# Editing a minibinder against a carrier domain-containing protein

The target is a carrier domain-containing protein from Pseudomonadota.

Target sequence: MGAADFDQTEDVVRAVLVEVLALDADRAAGFTADTGLFGSLPELDSMAVAGLLTALEDRLDIIIDDDEVDGEMLESFGALVAFVERKLAAK

Starting binder: PSKEELVERVEELKEEVMRQGLRPTRAALAYQALVDAGPGISDERLEEIIDFLEELRERNARRAAREAAAQ

Co-folded model of the target and the binder:
């Protein structure tokens, strides 16, 4: 799993969002880089954010520390995918 | 367990995770779910929050042990 395999990372992040938020798969399939997440997606409340971070760590075998978490990474689907790509590249 | 006992358990777990010093923001976010739901929170929702906090405590303990053992 490398940084150049963006579609693979995107698919994993989409799957985690569907699982954590119990989203309709067709709705999640339509997510684009600009799709808003925290503050825009009502299913993503405070506990769901905490669950999302934990699920990403588990699925991708990465560590996300609290000081890495900010509003920018949760602002949009694209931002979240980019963050996860950075974490995977640093493994 | 009564609703009052479940709420007390959430508060206990939040403080335990805070004491671990790892991922305190995640514990705070889970506790915020209790605050946001208010007095009408269901027992099922409280049990979900408890389960999350218990898992977070365990994951924090495993991470701390792994970091202490790093070569």
């Amino acid at each position: 799993m490398g940084a150049a395999d963006f579609d693979q990372t995107e698919d994993v992040v989409r799957a985690v969002l569907v699982e954590v938020l119990a989203l309709d798969a067709d709705r999640a399939a339509g997510f684009t880089a600009d799709t808003g997440l925290f503050g825009s997606l009502p299913e993503l409340d405070s506990m769901a954010v905490a669950g999302l971070l934990t699920a990403l760590e588990d699925r991708l075998d990465i560590i996300i520390d609290d000081d890495e978490v900010d509003g920018e990474m949760l602002e949009s689907f694209g931002a979240l995918v980019a963050f996860v790509e950075r974490k995977l590249a640093a493994k | 367990p009564s609703k009052e006992e479940l709420v007390e358990r959430v508060e206990e777990l939040k403080e335990e995770v805070m004491r671990q010093g790892l991922r305190p923001t995640r514990a705070a976010l889970a506790y915020q779910a209790l605050v946001d739901a208010g007095p009408g929170i269901s027992d099922e929702r409280l049990e979900e929050i408890i389960d999350f906090l218990e898992e977070l405590r365990e994951r924090n303990a495993r991470r701390a042990a792994r970091e202490a053992a790093a070569q």

All structures and binding outcomes here are computed predictions, with no experimental measurements behind them.

## 1. R26E and R45K

The binder's Arg26, in helix 2, lies against target Ala50 and Leu53, forms salt bridges with Glu57 and Asp66, and hydrogen-bonds to the Ile64 backbone. Arg45, in helix 3, pairs with target Asp45.

Predicted affinity falls relative to the starting binder, which remains the parent sequence. No reliable pose emerges. Placing a carboxylate beside two target acids is a likely cause, though R45K may contribute.

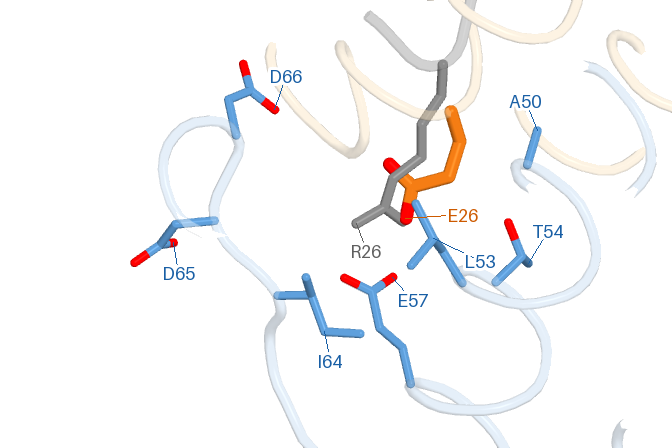
R26E near target Glu57, Ile64 and Asp66, with the old side chain gray, the new one orange and target residues blue. Here and below, any dashes link polar atoms that lie close in one sampled model; only those that persist from model to model count as bonds in the text.

## 2. R23N, F52V and R63K

The binder's loop residue Arg23 pairs with target Glu57. In helix 3, Phe52 covers target Met47, Ala50 and Gly51, while Arg63 pairs with target Asp65.

The prediction is that this is probably a worse binder, and it cannot be placed with confidence. Valine may be too small to replace the ring, but the edits are not separated.

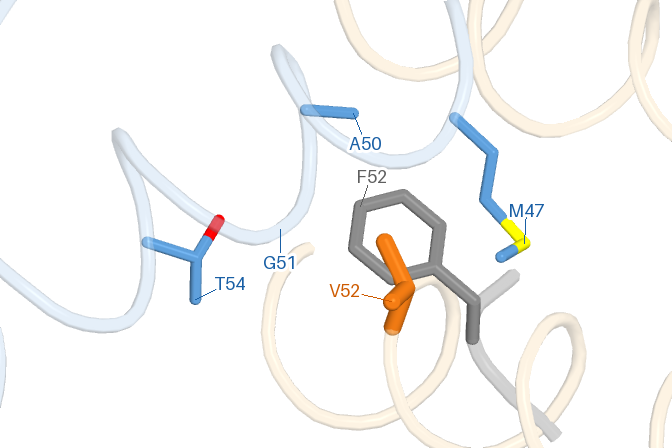
F52V beside target Met47, Ala50 and Gly51.

## 3. R26H, R45K and I49A

This mutant replaces the arginines facing target Glu57, Asp66 and Asp45, along with helix 3's Ile49, which rests on target Met47.

The mutant shows reduced predicted binding, and its docking is uncertain. Histidine is shorter than arginine and mostly neutral, and alanine offers little surface, so both charge pairing and packing could suffer.

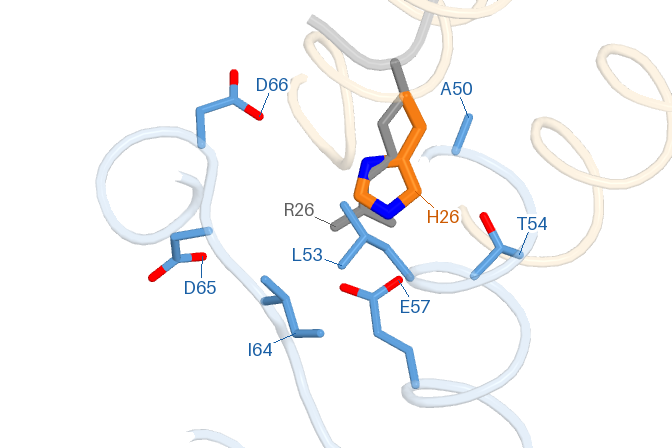
R26H among target Leu53, Glu57 and Asp66.

## 4. D36R and I49T

Asp36, in binder helix 2, only grazes target Ser46, while Ile49 sits against target Met47.

With these edits, the binder is predicted to bind less tightly. There is no dependable pose to inspect, but polar threonine may be a poorer partner for methionine. The charge reversal could also matter.

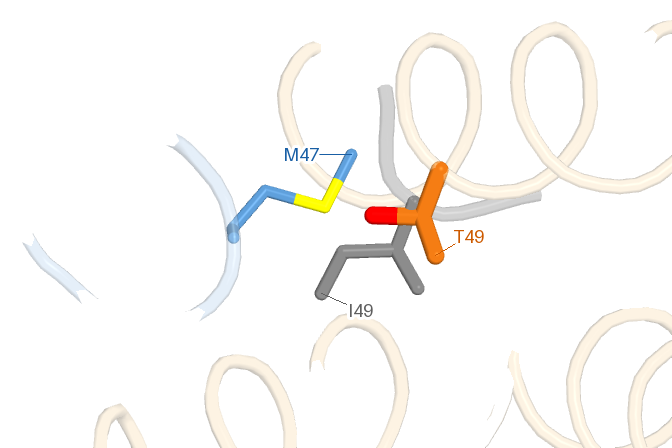
I49T next to target Met47.

## 5. T25N and R26W

Thr25, in binder helix 2, contacts target Asp66 and hydrogen-bonds to it through both backbone and side chain. Arg26 bridges target Glu57 and Asp66.

Judged against the parent sequence, the pair leaves predicted binding about the same and is not kept. Asn25 preserves the hydrogen bonds, and Trp26 lies across target Leu53, Thr54, Glu57 and Ile64. The broad ring may compensate for the lost salt bridges.

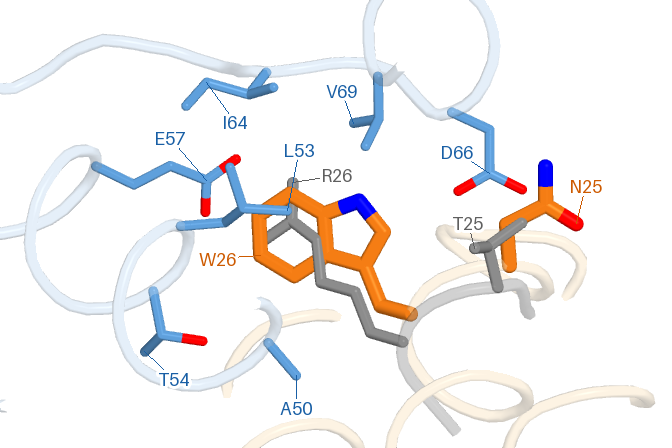
R26W and T25N with target Leu53, Thr54, Glu57, Ile64 and Asp66.

## 6. R23N and R59Y

Binder Arg23 pairs with target Glu57. Arg59, in helix 3, leans on target Thr54 and Asp58 and forms a salt bridge with the latter.

Predicted affinity rises sharply, and this mutant becomes the parent sequence. Asn23 just brushes target Asp66, while Tyr59 retains the packing and hydrogen-bonds to target Glu57.

Elsewhere, binder Arg26 gives up target Asp66 and bonds to Thr54, binder Arg63 switches from target Asp65 to Glu57, and binder Ala30 meets target Met47. Thinning a cluster of arginines may let the interface settle better, though neither edit can take sole credit.

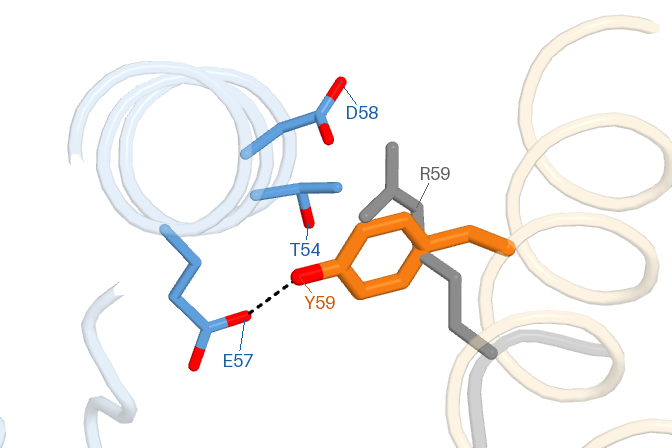
R59Y beside target Thr54, Glu57 and Asp58.

## 7. R26W and L29Y

Binder Arg26 now contacts target Ala50, Leu53, Thr54, Glu57 and Ile64. A turn along helix 2, Leu29 nestles against target Ser46 and Ala50, with a backbone hydrogen bond to Ser46.

The model marks this as probably a much worse binder, with no trustworthy pose. Tryptophan is tolerated in mutant 5, which points toward Tyr29 or crowding between two large rings, although the surrounding sequence also differs.

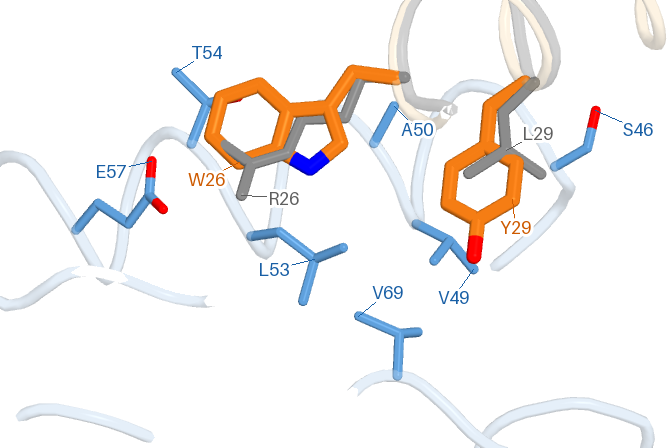
R26W and L29Y laid onto the earlier design's pose, near target Ser46, Val49, Leu53 and Glu57.

## 8. P24K, T25V and D51A

At the start of binder helix 2, Pro24 lightly touches target Asp66 and Thr25 hydrogen-bonds to it. Asp51, in helix 3, has no lasting target contact.

The mutant shows improved predicted binding and becomes the parent sequence. Lys24 and Val25 both make backbone hydrogen bonds to target Asp66, and Val25 also reaches target Val69. Binder Ala33 gains a backbone bond to target Ser46.

Replacing proline frees a backbone NH for the carboxylate, and valine suits a nonpolar neighbor. Either could help, as could removing an acid from a binder facing an acidic target.

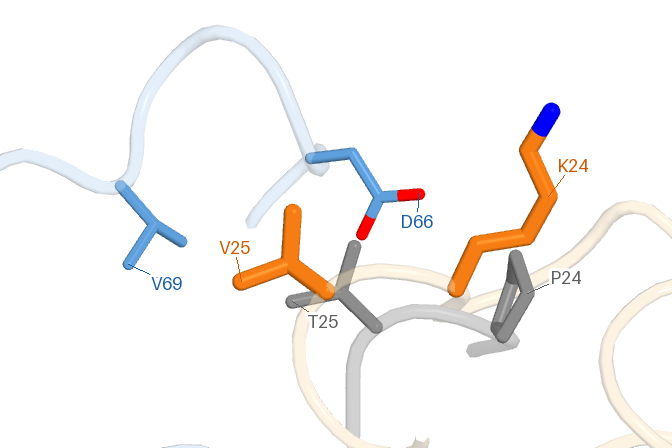
T25V and P24K beside target Asp66 and Val69.

## 9. L29Y and F52H

Binder Leu29 fits against target Ser46, Val49 and Ala50, and binder Phe52 covers target Met47, Ala50 and Gly51.

With both replaced, the binder is expected to bind far less tightly. Tyr29 reaches target Phe38 but leaves Ala50, and His52 loses target Gly51. This largely nonpolar patch probably prefers the original shapes to more polar rings.

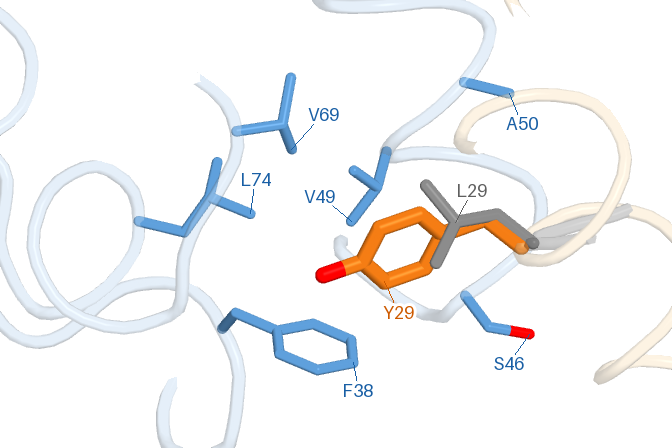
L29Y among target Phe38, Ser46, Val49 and Ala50.

## 10. L22A, N23Q and V25R

In the binder's loop, Leu22 makes no consistent target contact and Asn23 skims target Ile64 and Asp66. Binder Val25 rests on target Asp66 and Val69.

Against the parent sequence, these edits greatly diminish computed binding. Ala22 stays clear, Gln23 makes only glancing contacts, and Arg25 loses target Val69. Binder Lys24 also loses its bond to Asp66. Disturbing the start of helix 2 seems to outweigh new contacts, including a salt bridge from binder Arg62 to target Asp58.

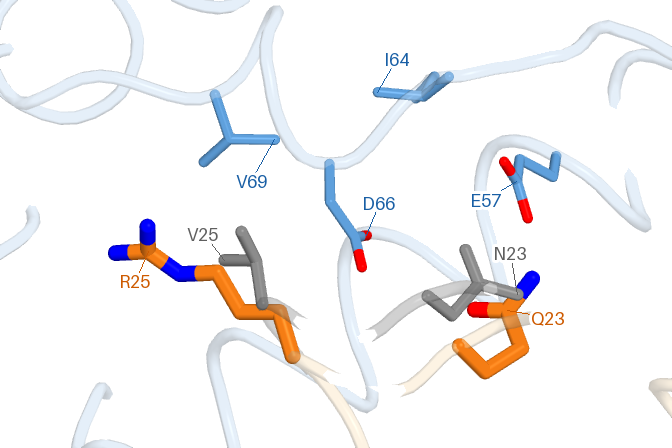
V25R and N23Q near target Glu57, Asp66 and Val69.

## 11. N23M and Y59R

Binder Asn23 sits at the edge of target Ile64 and Asp66. Tyr59 lies on target Thr54 and hydrogen-bonds to Glu57.

Predicted affinity drops steeply. Met23 gains a backbone bond to target Asp66 and Arg59 pairs with target Asp58, but the bond to Glu57 disappears and binder Ala30 leaves target Met47. These exchanges do not clearly explain so large a loss.

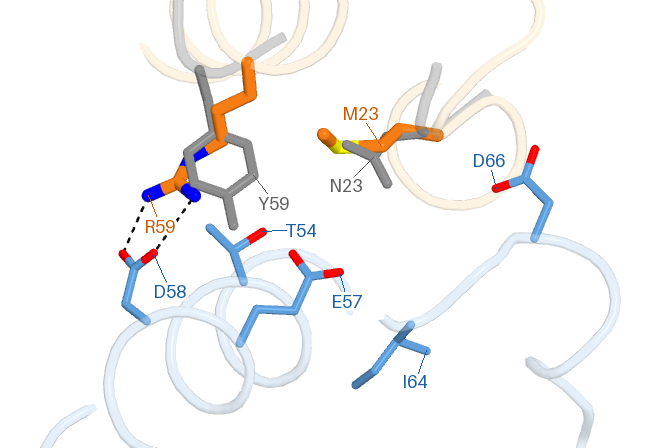
Y59R and N23M with target Thr54, Glu57, Asp58 and Asp66.

## 12. N23H, F52M and R63A

Binder Asn23 has only marginal contacts, Phe52 spans target Met47, Ala50 and Gly51, and Arg63 pairs with target Asp65 in the current parent sequence.

By prediction, this is probably a far poorer binder. His23 remains peripheral, Ala63 has no partner, and both Met52 and binder Leu29 lose target Ala50. Looser packing and the missing salt bridge are both plausible causes.

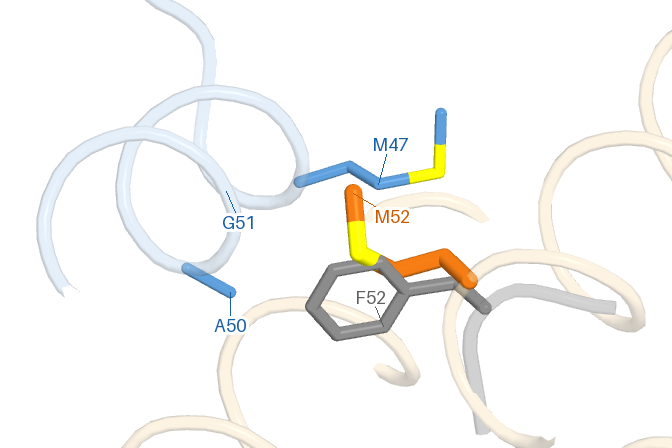
F52M against target Met47, Ala50 and Gly51.

## 13. V25T, R26L and R45Y

Binder Val25 touches target Asp66 and Val69, Arg26 bonds to target Thr54, Glu57 and Ile64, and Arg45 pairs with target Asp45.

The mutant shows greatly reduced modelled binding and no well-defined pose. Thr25 is accommodated in the starting binder, so the likelier problem is losing two arginines whose salt bridges neither leucine nor tyrosine can replace.

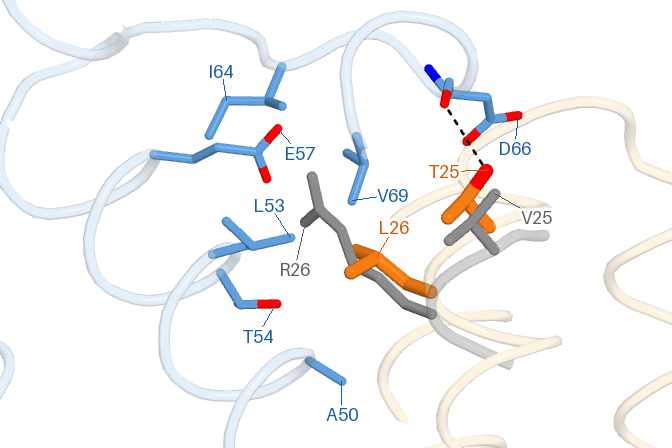
R26L and V25T near target Thr54, Glu57, Asp66 and Val69.

## 14. D36T and R45N

Binder Asp36 makes faint contact with target Ser46, and Arg45 forms a salt bridge with target Asp45.

With these edits, the binder appears in the model to bind less tightly. Neither new residue holds a target contact, and binder Phe52 slips off target Gly51. Short, neutral asparagine probably cannot stand in for the charge pair.

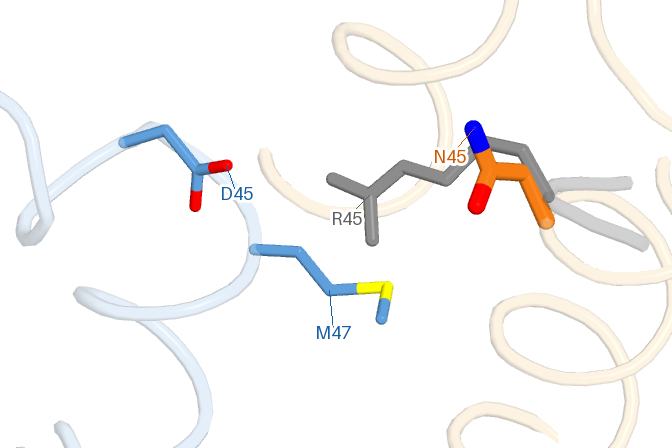
R45N near target Asp45 and Met47.

## 15. N23K and L29Y

Binder Asn23 grazes target Ile64 and Asp66. Leu29 contacts target Ser46, Val49 and Ala50.

Compared with the parent sequence, the pair confers much weaker predicted binding. Lys23 gains a salt bridge to target Glu57, but Tyr29 again trades target Ala50 for Phe38. Both backbone bonds to target Ser46 vanish, and binder Ile49 leaves target Met47. Every mutant carrying Tyr29 fares badly, suggesting it is too bulky, though it is never tested alone.

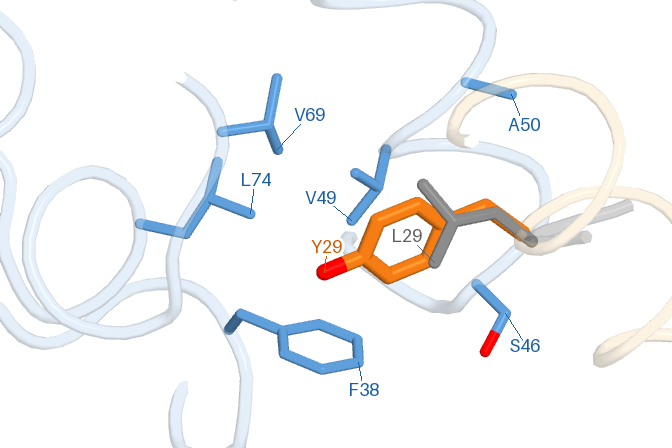
L29Y with target Phe38, Ser46, Val49 and Ala50.

## 16. E48K and I49L

In binder helix 3, Glu48 scarcely reaches target Met47, while Ile49 presses against it.

Computed affinity decreases greatly. Lys48 and Leu49 keep similar contacts, but binder Ala30 and Gln32 lose target Met47 and Ser46, respectively. The edits may shift how the two helices sit together, although the contacts hardly account for the size of the effect.

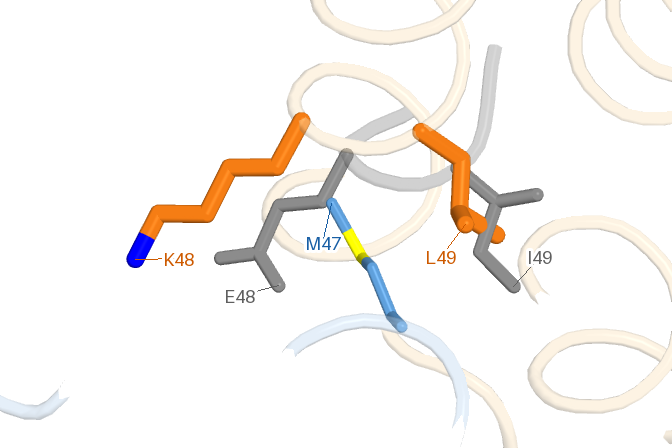
I49L and E48K beside target Met47.

## 17. E11R and Y59R

Glu11, in binder helix 1, has no stable target contact. Tyr59 touches target Thr54 and hydrogen-bonds to Glu57.

The prediction rates this as probably a better binder, and it becomes the parent sequence. Arg11 stays off the interface, while Arg59 bridges both target Glu57 and Asp58. Binder Asn23 gains a backbone bond to target Asp66, and binder Ala33 and Arg45 replace Ala30 against target Met47.

Extra positive charge plausibly suits this acidic target. However, Y59R also appears in the much weaker mutant 11, so its value seems to depend on the accompanying edit.

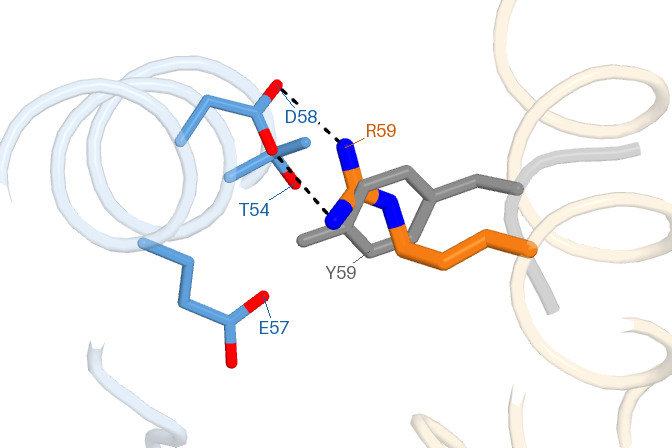
Y59R beside target Thr54, Glu57 and Asp58.

## 18. L29S and F52R

Binder Leu29 and Phe52 together cover target Ser46, Met47, Val49, Ala50 and Gly51.

The mutant shows sharply reduced predicted binding and is not kept. Ser29 makes only slight contacts, and Arg52 retains just target Ala50. A new hydrogen bond from binder Asp36 to target Ser46 apparently cannot offset the lost hydrophobic packing.

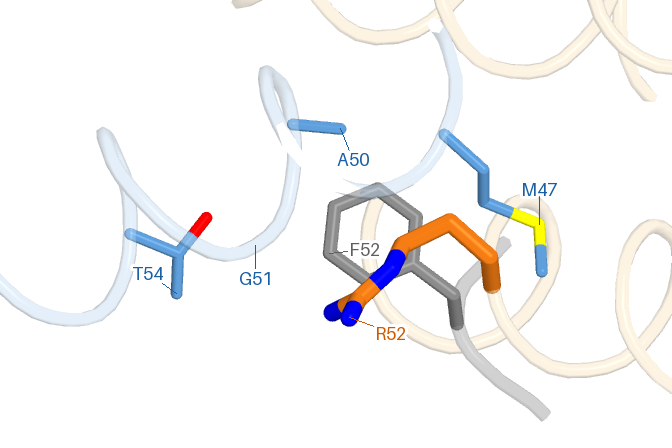
F52R near target Met47, Ala50 and Gly51.

## What this target wants from a binder

The best design comes from mutant 17 and is predicted to bind far better than the start, with a confidently modelled interface. It carries E11R, R23N, P24K, T25V and D51A, with position 59 back at arginine.

Final sequence: PSKEELVERVRELKEEVMRQGLNKVRAALAYQALVDAGPGISDERLEEIIAFLEELRERNARRAAREAAAQ

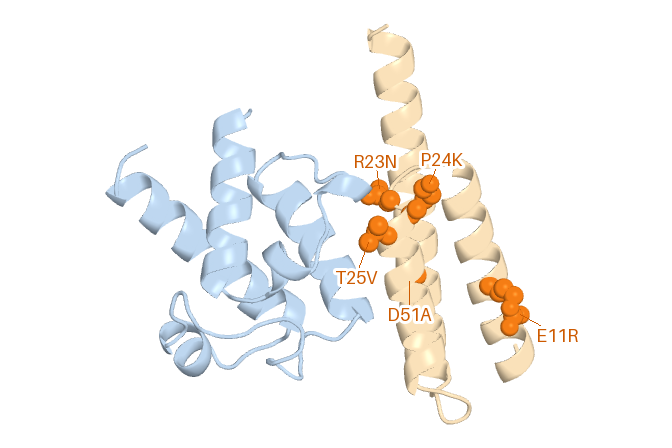
The final complex, with the target pale blue, the binder pale orange and side chains that differ from the start as orange spheres.

The predictions favor a closely fitted hydrophobic center, with binder Leu29, Ile49 and Phe52 over target Met47, Val49 and Ala50, and binder Gln32 and Ala33 alongside at target Ser46. Around it, they favor arginines facing target acids: Arg26 at Glu57, Arg45 at Asp45 and Arg59 at Glu57 and Asp58. Aromatics can serve at binder positions 26 and 59 in some sequences.

At the start of helix 2, the favored arrangement has the backbone of binder Asn23, Lys24 and Val25 bonding to target Asp66, which argues against proline at 24. A small nonpolar side chain at 25 also meets target Val69.

Since every mutant combines edits, single-position rules remain inferences. Still, the predictions argue against tyrosine or serine at 29, smaller or more polar residues at 52, an acid at 26 and a neutral residue at 45. Even a conservative replacement of Ile49 deserves caution.